A nanobody against ribosomal protein uS17 of Dichelobacter nodosus

An arginine on a strand of the target, small ribosomal subunit protein uS17, stood at the centre of the site. In the starting nanobody's complex, its charged tip met acidic residues of CDR2, while leucines from CDR2 and CDR3 lay against its side chain. Every structure and binding outcome described here came from computation, and none was measured.

Target sequence: MTEKQVIHRILQGEVVSNKSDKSITVTVVRYVKHPLYGKYIKRTLRCHAHDENNECNIGDVVRISQSRPISKTKTWRLVEIVERAKG

Starting nanobody: QVQLQESGGGLVQAGGSLRLSCAASGRTDLLYATGWFRKAPGKEREFVAAIDWLDGETYYADSVKGRFAFSRDNAKNTVYLQMNSLKPEDTAVYYCVASTSLSIGFGDDSEYDYWGQGTQVTVSS

Backbone model:
């Protein structure tokens, strides 16, 4: 039993790199509007995620979950592929 | 399902300080933003402050900037609003709010899915 709660956020994004073994880079795009300005600003988050079976291709839309760090820069894991990229 | 519970409201003299607390429970893993709105009698509900959970950026209404400070204690799933240099115009019911939306207009009350019951802050002259 632990007194601390571990938050495992799920994000959806597009795979932009799969060059390294069992690793993908996923770009998550979101739009936020500043409370003082009426203009939406595009925010882009780059997530490094573990892809144990090398399932992902560049352009795939995937869901990733925040987890314990696998390495200093890889703190996400592939959950599922939502949509395959075209050929 | 997220529950938000505010505390820390009360009566204070102008120029004084209060710290509001909002404890979150339930599916807090779904939240991407938390913040505060307030409602004074005869006025529309207004944005006070918010934090973006993904990048930690904080936002304030012009009327409170420099006087109010947002902070959080992740171990307790709790956010705080430190209110300094209080004015009678700050008198209102303060609501803790939270959103499950990744893309959000931070100042828009319709963007927030969860609302606390509110805590009264009264600033006397």
């Amino acid at each position: 039993m632990t007194e601390k709660q571990v938050i495992h956020r799920i994000l959806q994004g597009e795979v932009v790199s799969n060059k390294s073994d069992k690793s993908i880079t996923v770009t998550v795009v979101r739009y936020v509007k500043h409370p003082l300005y009426g203009k939406y600003i595009k925010r882009t988050l780059r997530c490094h995620a573990h892809d144990e079976n090398n399932e992902c291709n560049i352009g795939d839309v995937v869901r990733i979950s925040q987890s314990r760090p696998i390495s200093k820069t890889k703190t996400w894991r592939l959950v599922e592929i939502v949509e395959r990229a075209k050929g | 399902q997220v529950q938000l519970q505010e505390s820390g409201g009360g009566l204070v003299q102008a120029g004084g300080s209060l710290r509001l607390s909002c404890a979150a429970s339930g599916r807090t893993d779904l939240l991407y933003a938390t913040g505060w709105f307030r409602k004074a009698p005869g006025k529309e509900r207004e944005f006070v402050a918010a934090i973006d959970w993904l990048d930690g950026e904080t936002y304030y209404a012009d009327s409170v900037k420099g006087r109010f400070a947002f902070s959080r204690d992740n171990a307790k799933n709790t956010v705080y609003l430190q209110m300094n240099s209080l004015k009678p115009e700050d008198t209102a019911v303060y609501y803790c709010v939270a959103s499950t939306s990744l893309s959000i207009g931070f100042g828009d009350d319709s963007e927030y899915d969860y609302w606390g019951q509110g805590t009264q802050v009264t600033v006397s002259s």

Residues are numbered sequentially along each chain, not by an antibody scheme. The central arginine was target R30. Binder CDR3 ran beside target Y31 to K33, CDR1 approached target R9 to L11, and CDR2 and the framework reached the target loop at H34 to L36. Each mutant was built on, and compared with, the reference, meaning the best design up to that point.

1. L102N, in CDR3, was predicted to bind worse than the starting design, which remained the reference. Both leucine and asparagine rested against target R30, so the contact itself survived. The stem of an arginine is hydrocarbon, however, and a polar amide was probably a poorer cover for it.

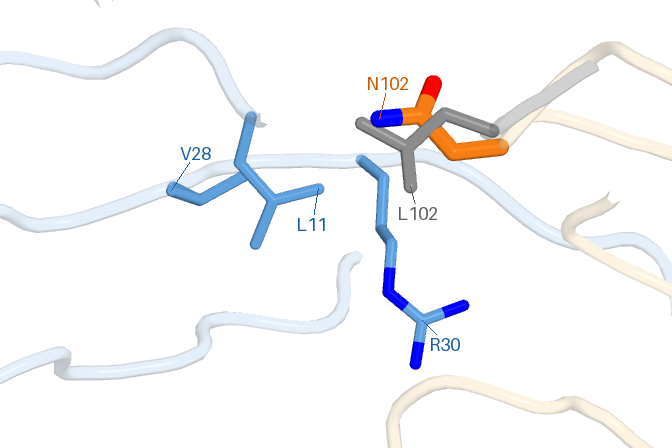
L102N near target L11, V28 and R30, with the old side chain gray, the new one orange and the target's residues blue. Here and below, any dashes link polar atoms that lie close in one sampled model; the description keeps to bonds found in a majority of the models.

2. L30I+L102I+G105A, spanning CDR1 and CDR3, was predicted to bind better and became the reference. Binder position 30 had no lasting contact before or after. I102 kept the packing on target R30 and added a hydrogen bond to it through the backbone, while A105 settled against target K33, which glycine had only grazed. These gains apparently outweighed the loss of Y32 packing on target L11 and of the salt bridges from D52 to target R43 and D108 to target K33. No single edit could be credited from this comparison.

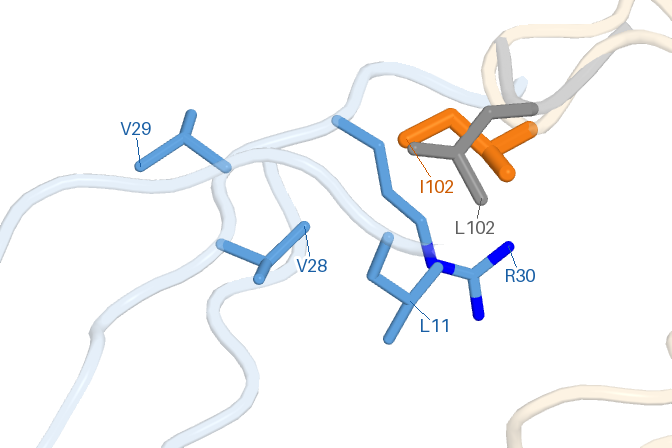
L102I beside target L11, V28, V29 and R30.

3. Y32D+Y59F gave a mutant predicted to bind far worse, and it was dropped. In CDR1, Y32 had lain against target R9 and hydrogen-bonded to the backbone of target I10. In CDR2, Y59 had covered target H34 and P35 and hydrogen-bonded to target R43. The mutant could not be placed reliably on the target. Losing the reach of one tyrosine or the hydroxyl of the other could have been responsible.

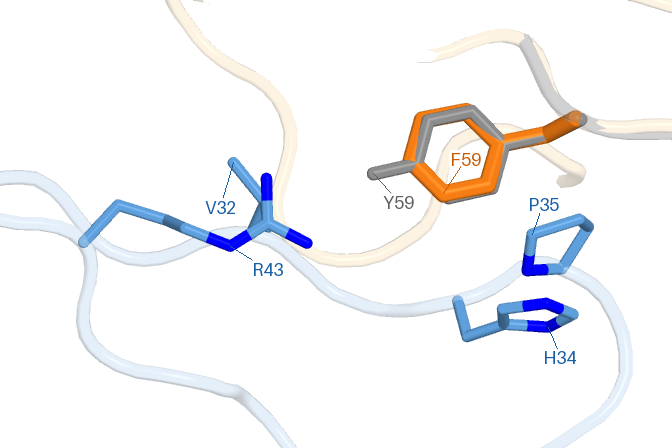
Y59F laid onto the reference pose, with target V32, H34, P35 and R43.

4. With Y32F+Y59H+A105I, predicted binding was also far worse, and the reference stood. No dependable complex emerged. The edits kept rings at binder positions 32 and 59 but removed the hydroxyls that had presumably bonded to target I10 and R43. They also put a bulkier, branched residue against target K33. Lost hydrogen bonds and crowding were both plausible causes.

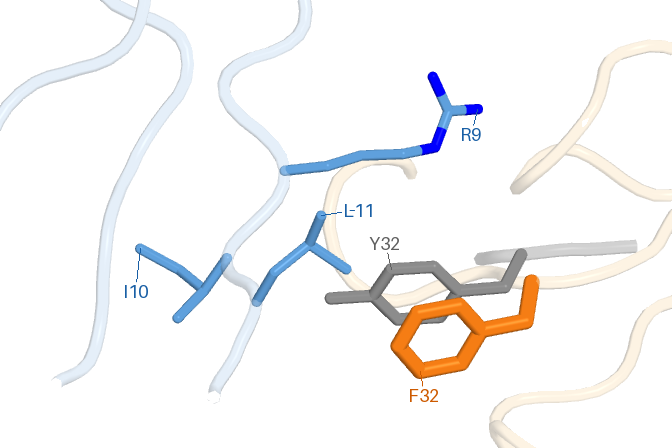
Y32F laid onto the reference pose, near target R9, I10 and L11.

5. S103D+I104L, in the middle of CDR3, was predicted to bind far worse and was set aside. S103 had touched target Y31 and hydrogen-bonded to its backbone, while I104 had paired backbone to backbone with target Y31 and K33, like a strand joining a sheet. The mutant's position was uncertain. A charge beside the target backbone, or the loss of isoleucine's strand-favoring branch, may have upset this pairing.

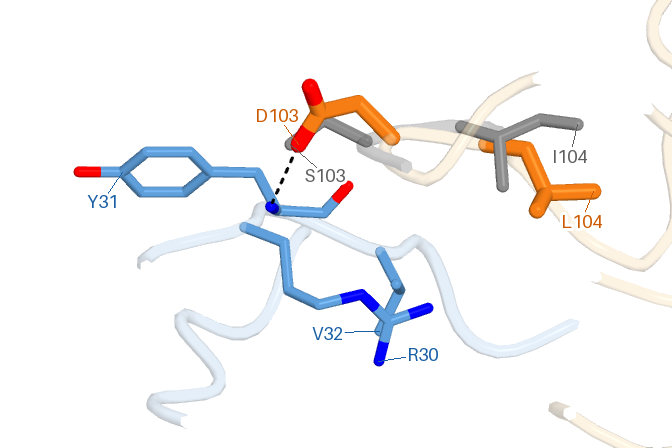
S103D and I104L alongside target R30, Y31 and V32.

6. T28L+I104W+A105Y was likewise predicted to bind far worse, leaving the reference in place. T28, in CDR1, had only brushed target I7 and R9, whereas I104 and A105 had lain closely along target Y31 to K33. No trustworthy binding mode was found. Large neighboring aromatics may have been too much for that stretch, although the three edits could not be separated.

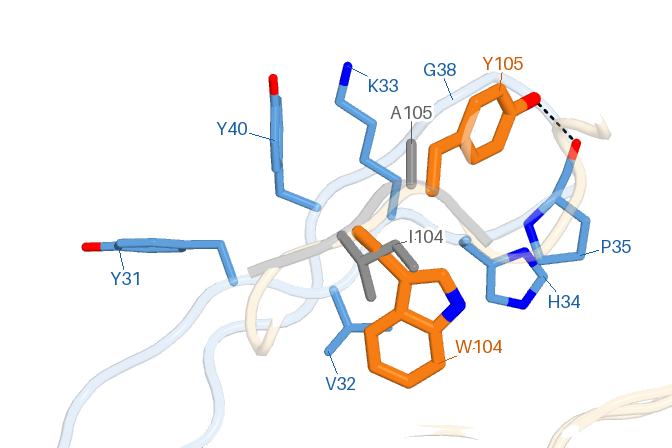
I104W and A105Y by the target stretch from Y31 to P35 and target Y40.

7. I102F, in CDR3, was predicted to bind worse and was not kept. The ring preserved isoleucine's packing and backbone hydrogen bond with target R30 and also reached target L11, V28 and V29. Elsewhere, L54, I104 and F106 gained contacts with target L45, V32 and P35, respectively. Yet binder D55 lost its salt bridge to target R30. The ring may have disturbed the arginine's surroundings at a cost that the extra packing did not repay.

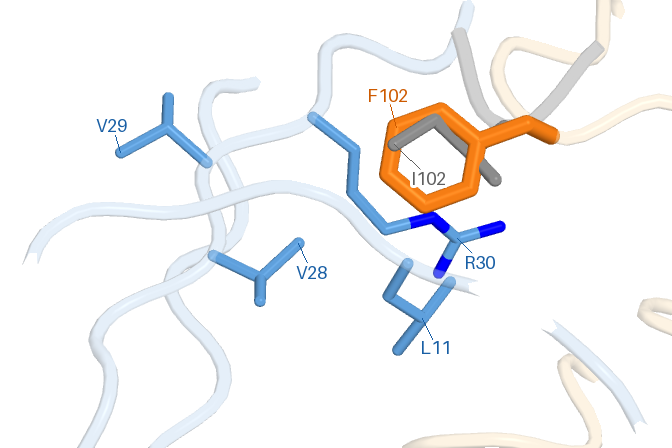
I102F among target L11, V28, V29 and R30.

8. For D55E, in CDR2, the prediction was better binding, and this mutant became the reference. Aspartate had formed salt bridges with target R30 and R43. Glutamate kept them and also packed against target R43 and L45, while binder L54 gained target L45 and F106 gained target P35. The extra methylene probably let the carboxylate reach the arginines more comfortably while adding some nonpolar surface.

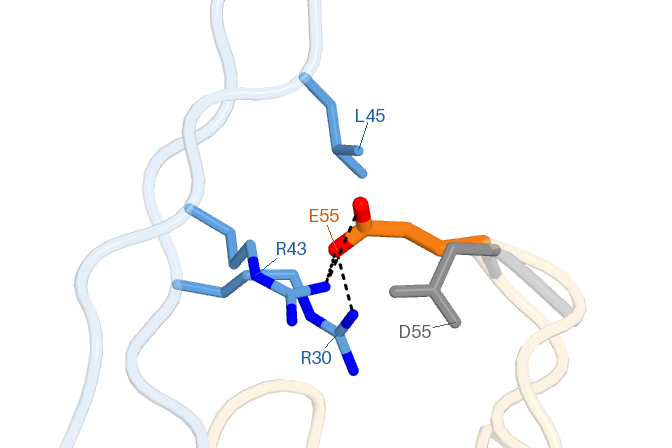
D55E with target R30, R43 and L45.

9. I104W, now the only edit, was predicted to bind far worse and was discarded. Tryptophan kept the backbone pairing with target Y31 and K33 and added packing on target V32. Binder Y59 also gained target V32, and F106 gained packing on target K33 and H34. However, F47 lost target P35, L54 lost target R30, and E55 no longer packed on target R43. The bulky indole seemed to shift the interface at the expense of CDR2 and the framework.

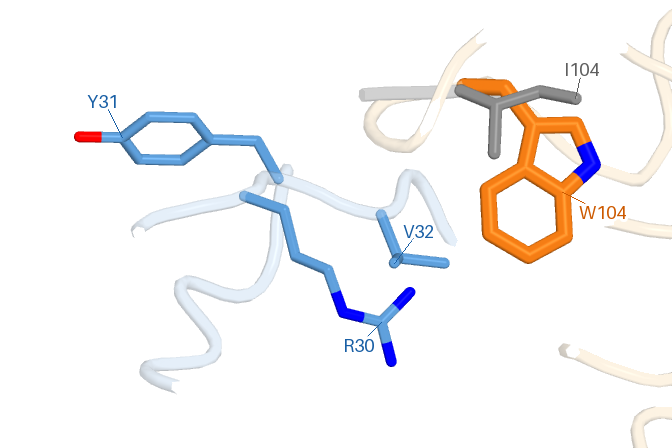
I104W next to target R30, Y31 and V32.

10. S103N, in CDR3, left predicted binding about the same, so serine was retained. Asparagine still hydrogen-bonded to the backbone of target Y31, though it gave up serine's packing on that residue. This suggested that the hydrogen bond mattered more, and that another neutral polar side chain could supply it.

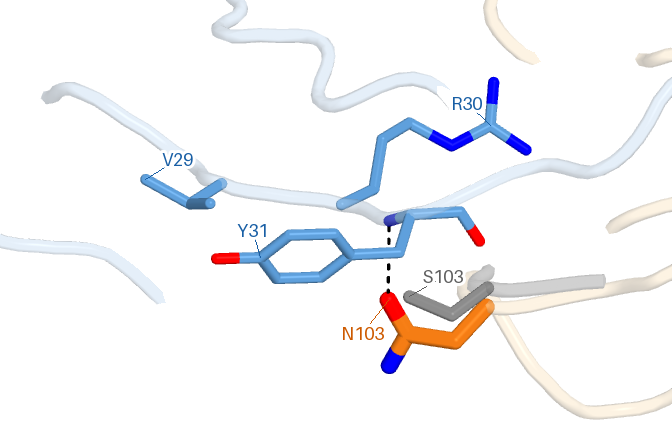
S103N near target V29, R30 and Y31.

11. L31I+T100S, in CDR1 and CDR3, was predicted to bind better, and both edits were carried forward. I31 made the same backbone hydrogen bond to target R9 as leucine had, and neither residue at binder position 100 kept steady contact with the target. Nearby, binder D29 gained a backbone pairing with target I10, while Y32 stopped packing on target R9. The benefit may have come indirectly through loop shape, but it could not be assigned to either edit.

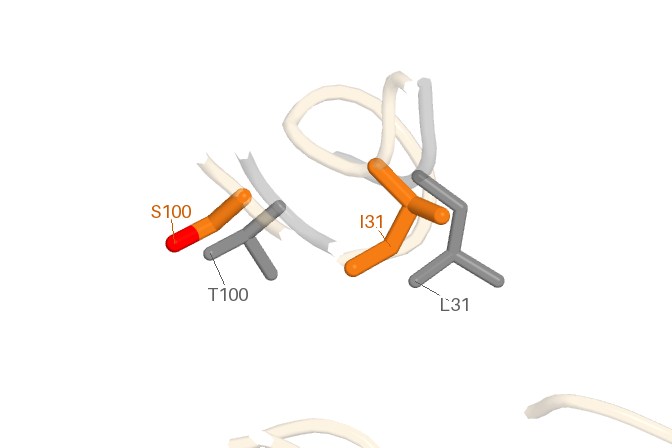
L31I and T100S, with no target residue close enough to be drawn.

12. Y59L+S103D was predicted to bind far worse than this new reference and went no further. Y59 had rested on target H34 and P35, and S103 had bonded to the backbone of target Y31, but the mutant had no reliable placement. Unlike serine and asparagine, aspartate normally cannot donate a side-chain hydrogen bond, which might explain both S103D mutants. It was never tried alone, though, and the lost ring at binder position 59 was an equally plausible cause.

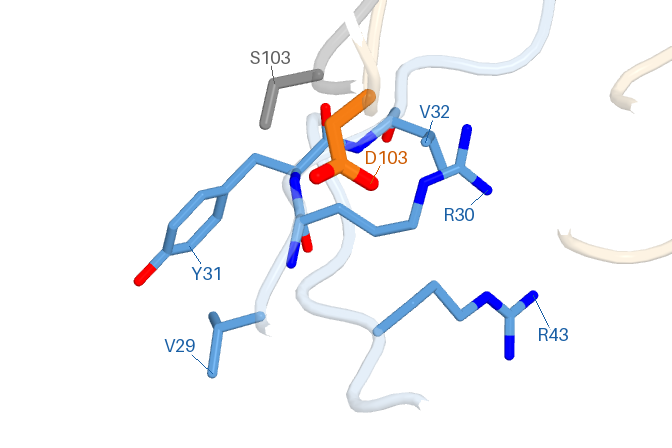
S103D laid onto the reference pose, with target V29 to V32 and R43.

13. A105G, which restored the starting residue in CDR3, was predicted to bind far worse, so alanine stayed. Its methyl group had nestled against target K33 and Y40, and without it no convincing complex formed. Glycine probably both removed this packing and loosened the loop. Since the starting design had docked with glycine, the size of the penalty may have depended on the other edits.

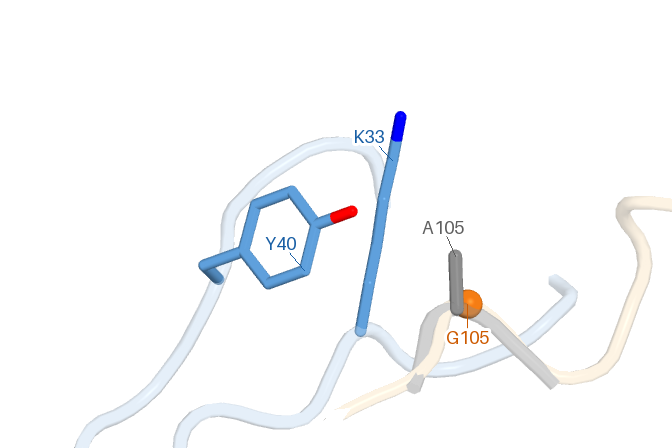
A105G laid onto the reference pose, beside target K33 and Y40.

14. Far worse binding was also predicted for Y32Q+A105S, which was not adopted. Tyrosine had bonded to the backbone of target I10 and packed on target L11, whereas glutamine only skimmed target R9 and L11. S105 held target K33 but lost target Y40. Binder D29 also lost its pairing with target I10, E55 lost target L45, and framework N77 lost target I7. The CDR1 edge appeared to have loosened, though either edit could have contributed.

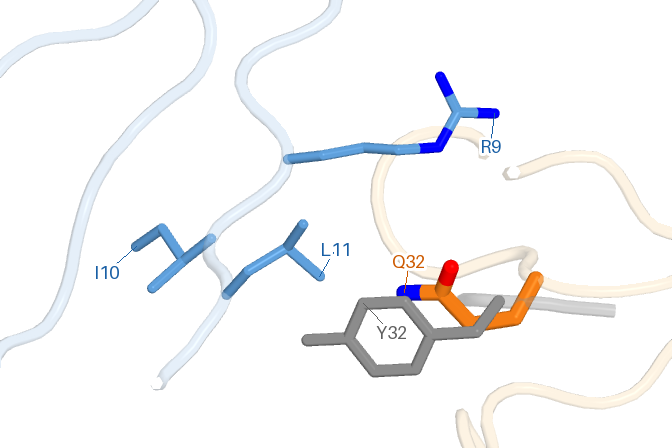
Y32Q near target R9, I10 and L11.

15. D29L+I102V+F106S was predicted to bind far worse, and the reference was unchanged. D29 had paired with target I10, I102 had covered target R30, and F106 had packed on target V32 and P35 while pairing with the backbone of target K33. The mutant's orientation could not be established. Removing the phenyl ring was a likely cost, but its share was unknown.

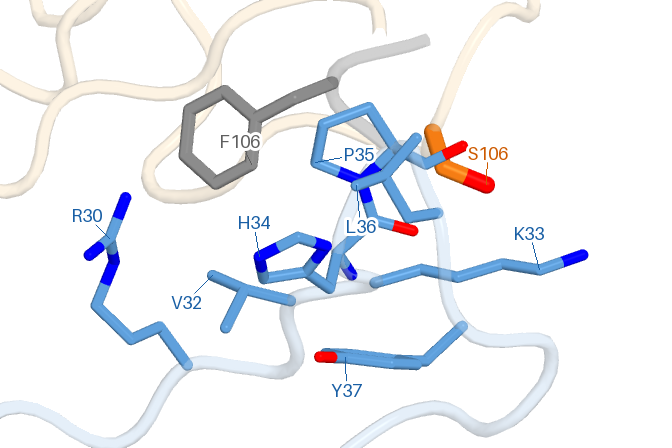
F106S laid onto the reference pose, with target R30 and V32 to Y37.

16. I104V, in CDR3, was predicted to bind about as well as the reference, which was kept. Valine preserved the backbone pairing with target Y31 and K33. Contacts from E55 to target L45 and N77 to target I7 disappeared without evident cost. Both residues branch at the beta carbon and favor strands, which may have mattered more than isoleucine's extra carbon.

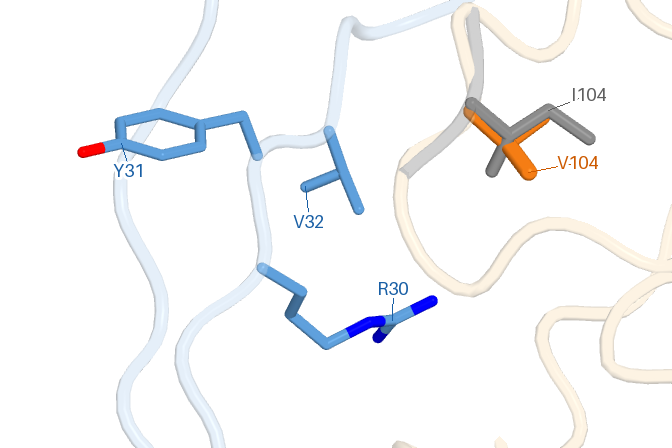
I104V alongside target R30, Y31 and V32.

The best design overall was mutant 11, carrying L30I+L31I+D55E+T100S+L102I+G105A. It was predicted to bind far better than the start, with moderate confidence in the modelled interface.

Final nanobody: QVQLQESGGGLVQAGGSLRLSCAASGRTDIIYATGWFRKAPGKEREFVAAIDWLEGETYYADSVKGRFAFSRDNAKNTVYLQMNSLKPEDTAVYYCVASSSISIAFGDDSEYDYWGQGTQVTVSS

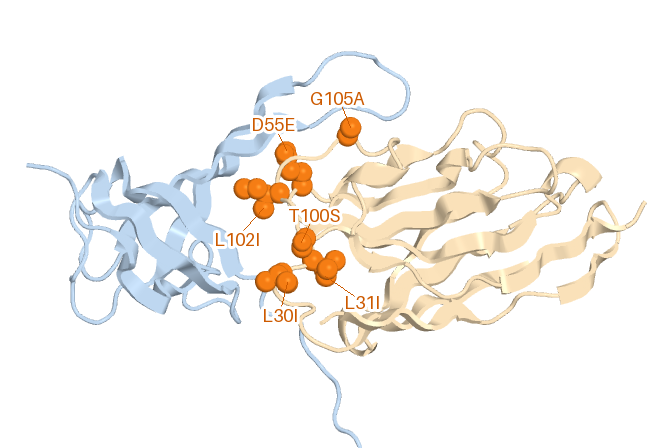
The final complex, with the target pale blue, the binder pale orange and the side chains that differ from the start as orange spheres.

Against this target, the predictions favored a CDR3 paired along the backbone of target Y31 to K33. That meant an aliphatic residue at binder position 102, a neutral hydrogen-bonding one at 103, isoleucine or valine at 104, and alanine at 105. Around target R30, they favored acidic partners in CDR2, with glutamate preferred at binder position 55. Binder Y32 at target I10 and L11, and Y59 and F106 at target P35, appeared worth keeping, although each was changed only alongside other edits. The predictions argued against asparagine or phenylalanine at binder position 102, tryptophan at 104, glycine at 105 and, less certainly, aspartate at 103. Added bulk was not favored when its new contacts came with losses around the central arginine.